User: The target is a Streptococcus glyoxalase: MFHKDFSIMLYSSDVLADKTFWQAIGFTITDKEDLMGYPTFDMKVDATSPVTFTVFDLEFIKQVSPEVANHQPSILFETEHLAELHSNIKAHAPAIGDIQDQPFRNFNFQAPSGHYYAVKEK

The starting nanobody, numbered sequentially along its chain, is: QVQLVESGGGLVQAGGSLRLSCAASGRTDSIAVSGWFRQAPGKEREIVGAIFYRNGKTYYADSVRGRVTISRDYAQNTVYLQMNSLKPEDTAVYYCAALVVYSSYPTGYPNPEYYWGQGTQVTVSS

Modelled complex:
Amino acid sequence: MFHKDFSIMLYSSDVLADKTFWQAIGFTITDKEDLMGYPTFDMKVDATSPVTFTVFDLEFIKQVSPEVANHQPSILFETEHLAELHSNIKAHAPAIGDIQDQPFRNFNFQAPSGHYYAVKEK
Amino acid sequence: QVQLVESGGGLVQAGGSLRLSCAASGRTDSIAVSGWFRQAPGKEREIVGAIFYRNGKTYYADSVRGRVTISRDYAQNTVYLQMNSLKPEDTAVYYCAALVVYSSYPTGYPNPEYYWGQGTQVTVSS
């Protein structure tokens, strides 16, 4: 009975740096009203994606929902253009791994939040 | 639903003090943080400060730091803004706001929703 649309919550130590980063690497950003002075935004891999990422300020989350503050999902993005995407992310990410061939063509990168994400080739 | 009613606004001389009250009613057990905002004529609304219900931690904007205190009466569902050493620049409509978070552990979905009072005027004369 689940709908195909759903949201994933990310908790960032630097929401504004994350917003700049994710937009620069091709995500569609939607601004949201600050939450008692703490910034927040939504993003999608593109405007047609059924999945919304909501990025909350980590310090805000520590105050209102501390039981989830350490939850970070493991996310594997996919692309048909792995080498091009790697080059684009390399220009903006604090850290990025080399393209690996095993178990499939892939790489990882670090966002400004300090969290790591993975990408595989479709 | 949460309803918020501010009181305690009025005219005060520069250097004076004023205490604003924000009484909450309705589903108040879901309030995670309450705050005070203000809007001066011709300016955008700005945060004054907030109090987090879980741990009582407070936050204050730099423009008012050291001159205001936010406190809470849990039993009466009331939040206070004590303002001291008032300046003409503090003249504004003051709004109480609450963020309600309807989910937490184990769902892991913080879904904050704002509720606002109608505002109370504070006028500081020189």
């Amino acid at each position: 009975m689940f709908h195909k649309d759903f949201s994933i919550m990310l908790y960032s130590s630097d929401v504004l740096a994350d917003k700049t980063f994710w937009q620069a690497i091709g995500f569609t950003i939607t601004d949201k009203e600050d939450l008692m002075g703490y910034p927040t935004f939504d993003m999608k891999v593109d405007a047609t994606s059924p999945v919304t990422f909501t990025v909350f300020d980590l310090e805000f989350i520590k105050q209102v929902s501390p039981e989830v503050a350490n939850h970070q999902p493991s996310i594997l993005f996919e692309t048909e253009h792995l080498a091009e995407l790697h080059s684009n992310i390399k220009a903006h990410a604090p850290a990025i791994g080399d393209i690996q061939d095993q178990p499939f063509r892939n790489f990882n990168f670090q966002a400004p939040s300090g969290h790591y994400y993975a990408v595989k080739e479709k | 639903q949460v309803q918020l009613v501010e009181s305690g606004g009025g005219l005060v001389q520069a250097g004076g003090s004023l205490r604003l009250s924000c009484a909450a009613s309705g589903r108040t057990d879901s309030i995670a943080v309450s705050g005070w905002f203000r809007q001066a004529p011709g300016k955008e609304r700005e945060i004054v400060g907030a109090i987090f219900y879980r741990n009582g931690k407070t936050y204050y904007a730099d423009s008012v730091r050291g001159r205001v205190t936010i406190s809470r009466d849990y039993a009466q569902n009331t939040v206070y803004l004590q303002m001291n050493s008032l300046k003409p620049e503090d003249t504004a409509v003051y709004y109480c706001a609450a963020l309600v978070v309807y989910s937490s552990y184990p769902t892991g979905y913080p879904n904050p929703e704002y509720y606002w009072g109608q505002g109370t005027q504070v006028t500081v004369s020189s």

Advisor: All structures and effects on binding here are computed predictions, not measurements.

User: What does changing the binder's Pro110 to Met do?

Advisor: Pro110, in CDR3, rests against the target's Phe56 and Ile61. Predicted affinity is essentially unchanged, so proline stays. Methionine only grazes target Met9 and Phe56, while elsewhere binder Lys57 gains contact with target Gln63.

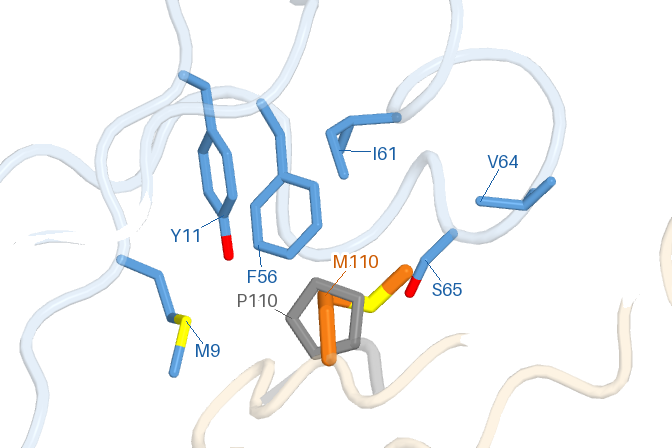
Pro110 to Met, with the old side chain gray, the new one orange, and target residues including Met9, Phe56 and Ile61 blue. These views use one predicted model apiece and draw its polar contacts as dashes; some don't hold up in repeat predictions, and the text doesn't count them.

User: And Pro110 to Val?

Advisor: Replacing the same proline beside Phe56 and Ile61 gives a predicted gain, and this variant becomes the baseline. Valine keeps both contacts and adds target Tyr11. Binder Ser103 also gains a hydrogen bond to target Ser65, and binder Thr107 meets target His71. A compact, branched side chain probably fits this hydrophobic patch better than long, flexible methionine.

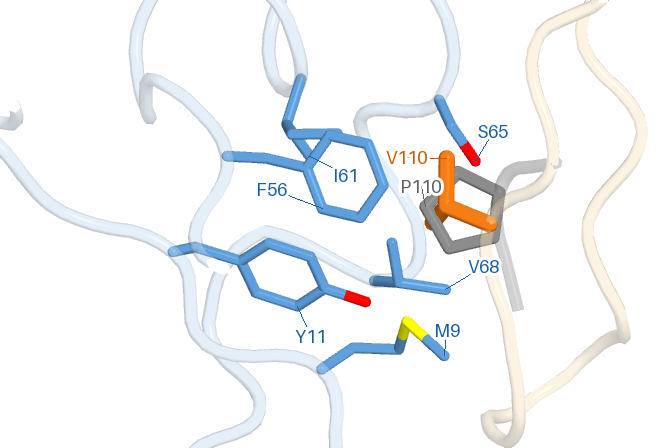
Pro110 to Val, near target Tyr11, Phe56 and Ile61.

User: What about Val33 to Thr, Gly35 to Glu and Leu99 to His together?

Advisor: In CDR1, Val33 contacts target Met36 and Gly35 just brushes it. Leu99, in CDR3, lies against target Leu35, Met36 and Phe60. The variant scores far below the baseline, and no reliable binding arrangement emerges. Surrounding the greasy Met36 with polar groups may be costly, though no single substitution can be blamed.

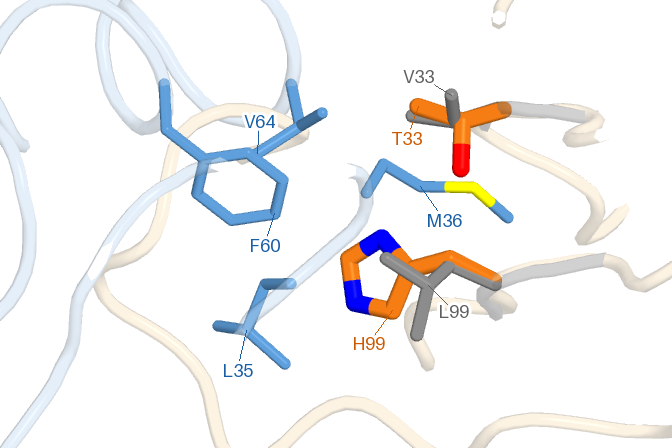
Leu99 to His and Val33 to Thr, overlaid on the baseline's pose beside target Leu35, Met36 and Phe60.

User: How do Leu99 to Ile, Thr107 to Pro and Tyr114 to Ile fare?

Advisor: All are in CDR3. Leu99 touches target Leu35, Met36 and Phe60, and Thr107 hydrogen-bonds to target His71. Tyr114 lies along target Glu33, Leu35 and Met36, hydrogen-bonding to the backbone of Asp34 and Met36. Predicted affinity is much lower. Ile99 keeps leucine's partners, but Pro107 trades His71 for Glu67, and Ile114 retains only Glu33 and Leu35. Binder Ser103 and Val110 also lose Ser65 and Tyr11, respectively. The missing hydrogen bonds are a plausible cause.

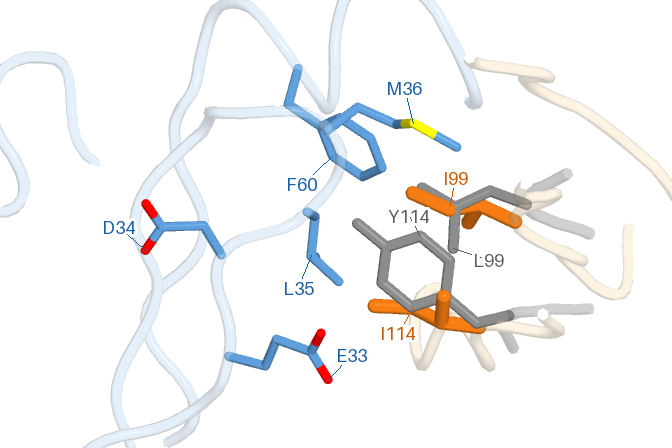
Tyr114 to Ile and Leu99 to Ile, with target Glu33 through Met36 and Phe60.

User: What happens with Lys57 to Tyr?

Advisor: Lys57, in CDR2, hardly reaches target Gln63. The substitution is predicted to be harmless but brings no advantage, so it is not kept. Tyrosine makes fuller contact with Gln63, which apparently adds little.

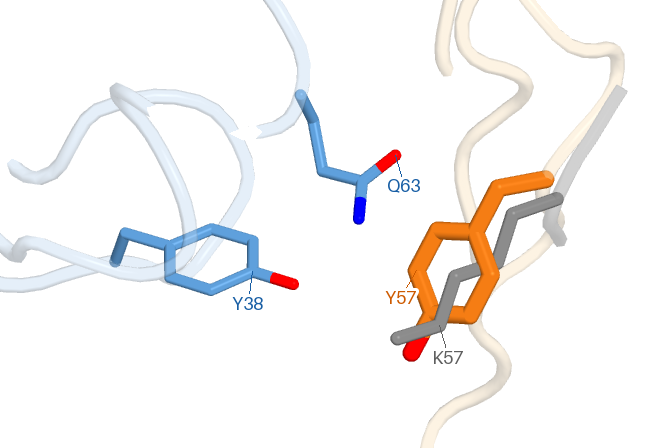
Lys57 to Tyr, beside target Tyr38 and Gln63.

User: And Gly35 to Trp?

Advisor: Gly35 sits just within reach of target Met36. The predicted loss is large, and the complex cannot be modelled with confidence. Glycine probably leaves room for Met36 that a bulky ring would fill.

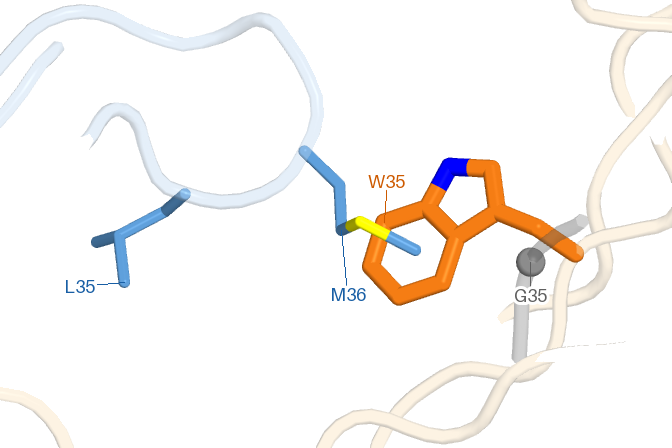
Gly35 to Trp, beside target Leu35 and Met36.

User: What about Ala50 to Trp, Phe52 to Trp and Lys57 to Ser?

Advisor: In CDR2, Ala50 touches target Met36, Phe52 nestles among target Tyr38, Phe60, Gln63 and Val64, and Lys57 skims Gln63. This combination is expected to hurt badly. Both tryptophans keep the old partners, Ser57 has no lasting contact, and binder Arg54 gains a hydrogen bond to the Gln63 backbone. These contacts don't explain the loss, though crowding by two larger rings is possible.

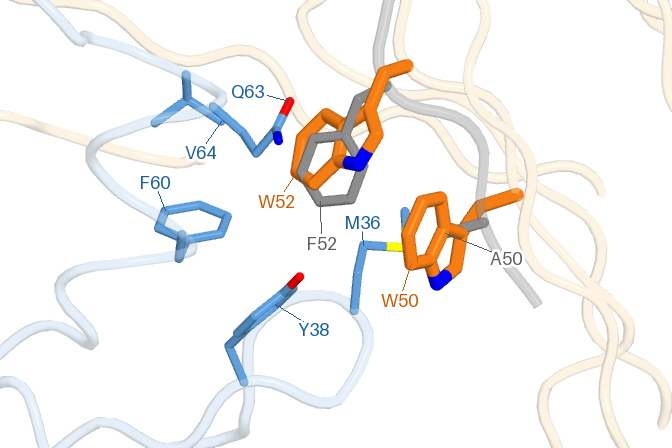
Phe52 to Trp and Ala50 to Trp, among target Met36, Tyr38, Phe60, Gln63 and Val64.

User: What does Asn55 to His do?

Advisor: Asn55, in CDR2, makes only glancing contact with target Gln63. The variant scores about level with the baseline, which stays. Histidine finds no consistent partner, suggesting that this position contributes little.

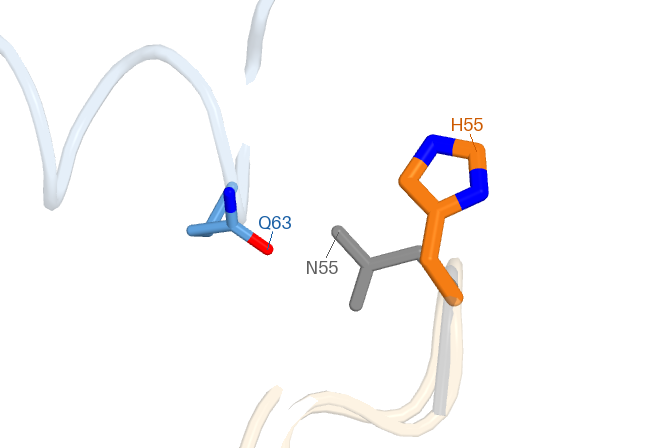
Asn55 to His, near target Gln63.

User: How about Ala32 to Ser, Tyr105 to Ala and Tyr109 to Thr?

Advisor: Ala32, in CDR1, touches target Val64. In CDR3, Tyr105 leans on target Glu67 and Tyr109 grazes target Met9. Predicted affinity is higher, so all three substitutions join Val110 in the baseline. Ser32 and Ala105 keep the old partners, and Thr109 settles against Met9. Binder Arg45 forms a salt bridge with target Glu33, while binder Ser103 and the Gly108 backbone hydrogen-bond to target Glu67 and Tyr11, respectively. Binder Thr107 loses its packing against His71. Removing two large rings may let CDR3 seat more closely, but the credit belongs to the set.

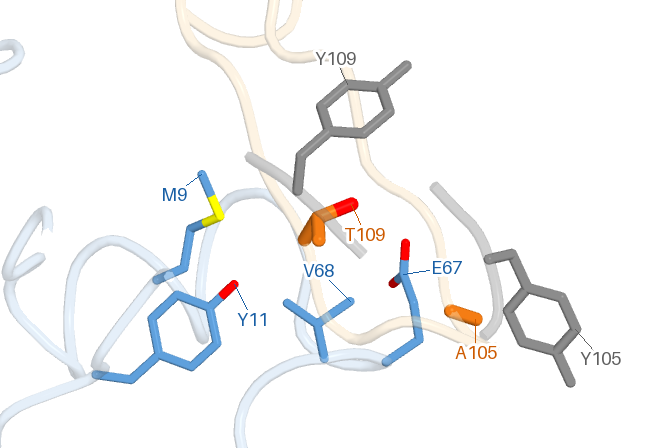
Tyr105 to Ala and Tyr109 to Thr, with target Met9, Tyr11, Glu67 and Val68.

User: And Asn111 to Asp?

Advisor: Asn111, in CDR3, has no stable contact with the target. The variant scores below the baseline and is dropped. Aspartate has no partner either, but binder Ser103 loses its hydrogen bond to target Glu67. The new negative charge may shift the loop, which would be an indirect effect.

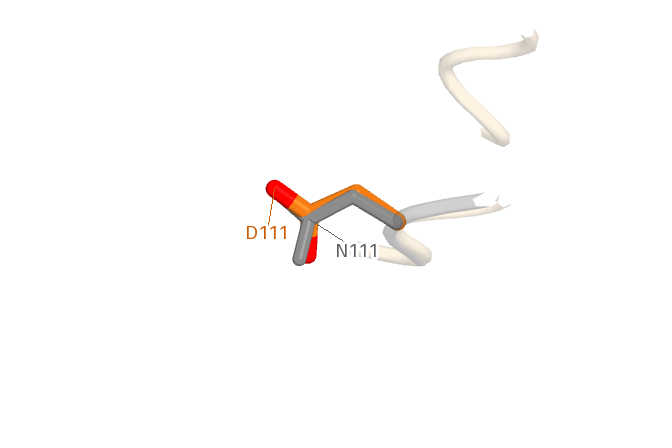
Asn111 to Asp, with no target residue close enough to show.

User: What about Asn55 to Ser?

Advisor: Asn55 still only brushes target Gln63. Predicted affinity hardly moves, and asparagine stays. Serine does hydrogen-bond to Gln63, but such a bond may merely replace one with water.

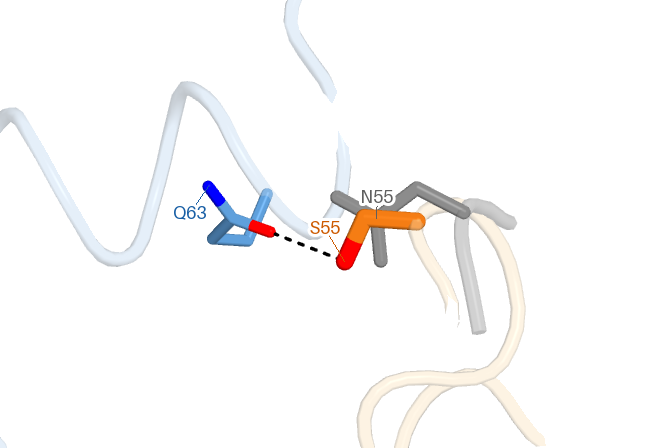
Asn55 to Ser, near target Gln63.

User: What comes of Phe52 to Tyr, Leu99 to Tyr and Tyr114 to Phe?

Advisor: Phe52 contacts target Tyr38, Phe60, Gln63 and Val64. Leu99 and Tyr114 both meet target Leu35 and Met36, with Tyr114 also bonding to that loop's backbone. The set is predicted to be very harmful, leaving no trustworthy placement for the binder. Added bulk and hydroxyls at 52 and 99 could disturb the packing, and Phe114 lacks a hydroxyl for hydrogen bonding, but these effects cannot be separated.

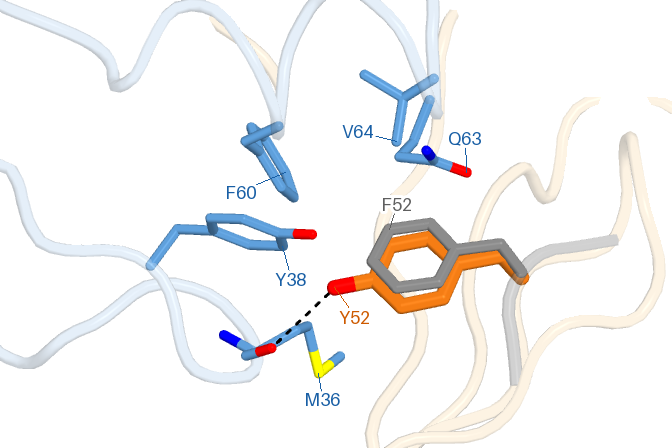
Phe52 to Tyr, among target Tyr38, Phe60, Gln63 and Val64.

User: What does Gly35 to Trp do on the current baseline?

Advisor: Gly35 still lightly touches target Met36. Predicted affinity again falls steeply, with no dependable model of the complex. The intervening substitutions apparently create no extra room here.

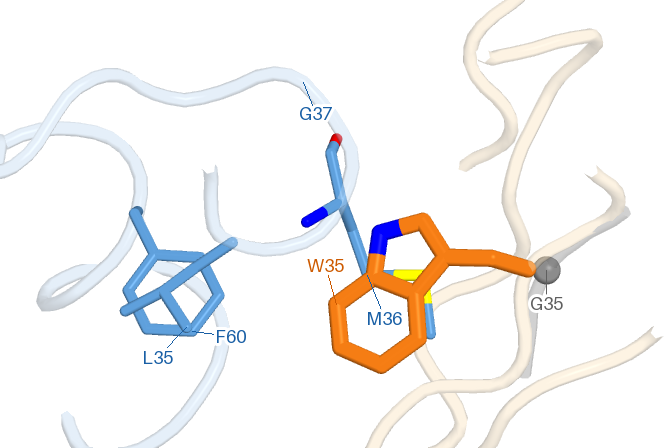
Gly35 to Trp, overlaid on the baseline's pose near target Leu35, Met36, Gly37 and Phe60.

User: And Phe52 to Leu?

Advisor: Phe52 bridges the target's loop residue Tyr38 and its helical Phe60, Gln63 and Val64. This substitution alone brings a large predicted loss. The binder's position becomes too uncertain to assign contacts. Leucine is also hydrophobic, so the size and flat shape of the phenyl ring probably matter.

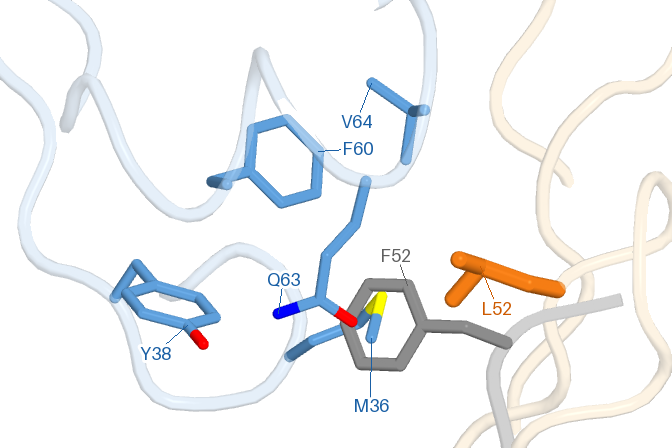
Phe52 to Leu, among target Tyr38, Phe60, Gln63 and Val64.

User: How do Gly35 to Ile, Val101 to His and Tyr114 to Lys fare?

Advisor: Gly35 borders target Met36, Val101 in CDR3 touches target Val64, and Tyr114 holds the target loop from Glu33 to Met36. The variant scores far below the baseline and has no convincing bound arrangement. Crowding at 35 would fit the other variants there, though losing the valine's packing or the tyrosine's hydrogen bonds could matter as much.

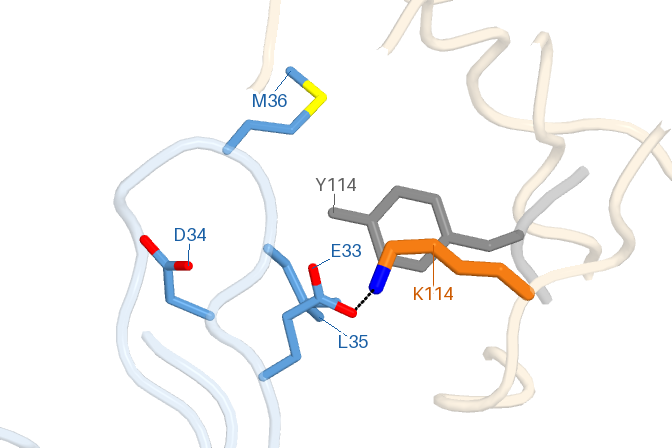
Tyr114 to Lys, beside target Glu33, Asp34, Leu35 and Met36.

User: Which design comes out best, and what does this target want from a binder?

Advisor: The best carries Ala32 to Ser, Tyr105 to Ala, Tyr109 to Thr and Pro110 to Val. Its predicted affinity is higher than the starting design's, and its interface is confidently modelled.

Its sequence is: QVQLVESGGGLVQAGGSLRLSCAASGRTDSISVSGWFRQAPGKEREIVGAIFYRNGKTYYADSVRGRVTISRDYAQNTVYLQMNSLKPEDTAVYYCAALVVYSSAPTGTVNPEYYWGQGTQVTVSS

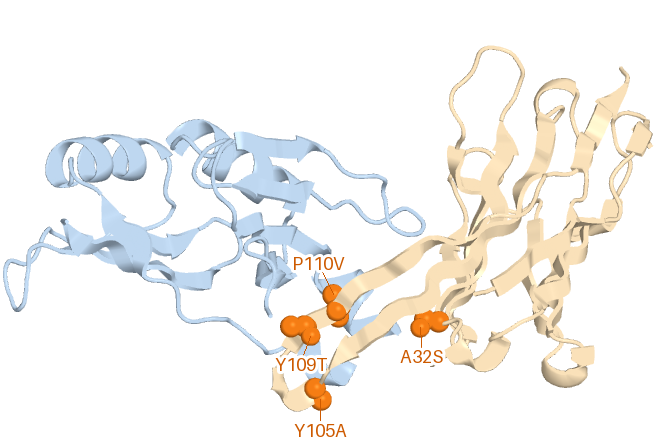
The whole final complex, with the target pale blue, the binder pale orange and the substituted side chains as orange spheres.

The predictions favor a hydrophobic cradle for target Met36, formed by binder Val33, Phe37, Ile47, Ala50 and Leu99, with Gly35 leaving space and Tyr114 hydrogen-bonding to the target loop's backbone. They favor phenylalanine at 52, between that loop and the helix, and a compact valine at 110 against target Tyr11, Phe56 and Ile61.

Ser32, Ala105 and Thr109 are favored as a group. In that design, CDR3 hydrogen-bonds to target Tyr11, Ser65, Glu67 and His71, and binder Arg45 and Arg54 pair with target Glu33 and Glu67. Single substitutions at binder positions 55 and 57 make little predicted difference.

The predictions argue against tryptophan at 35, leucine at 52 and aspartate at 111. On the less specific evidence of combined substitutions, they also disfavor polar or bulky residues around target Met36 and replacing binder Tyr114.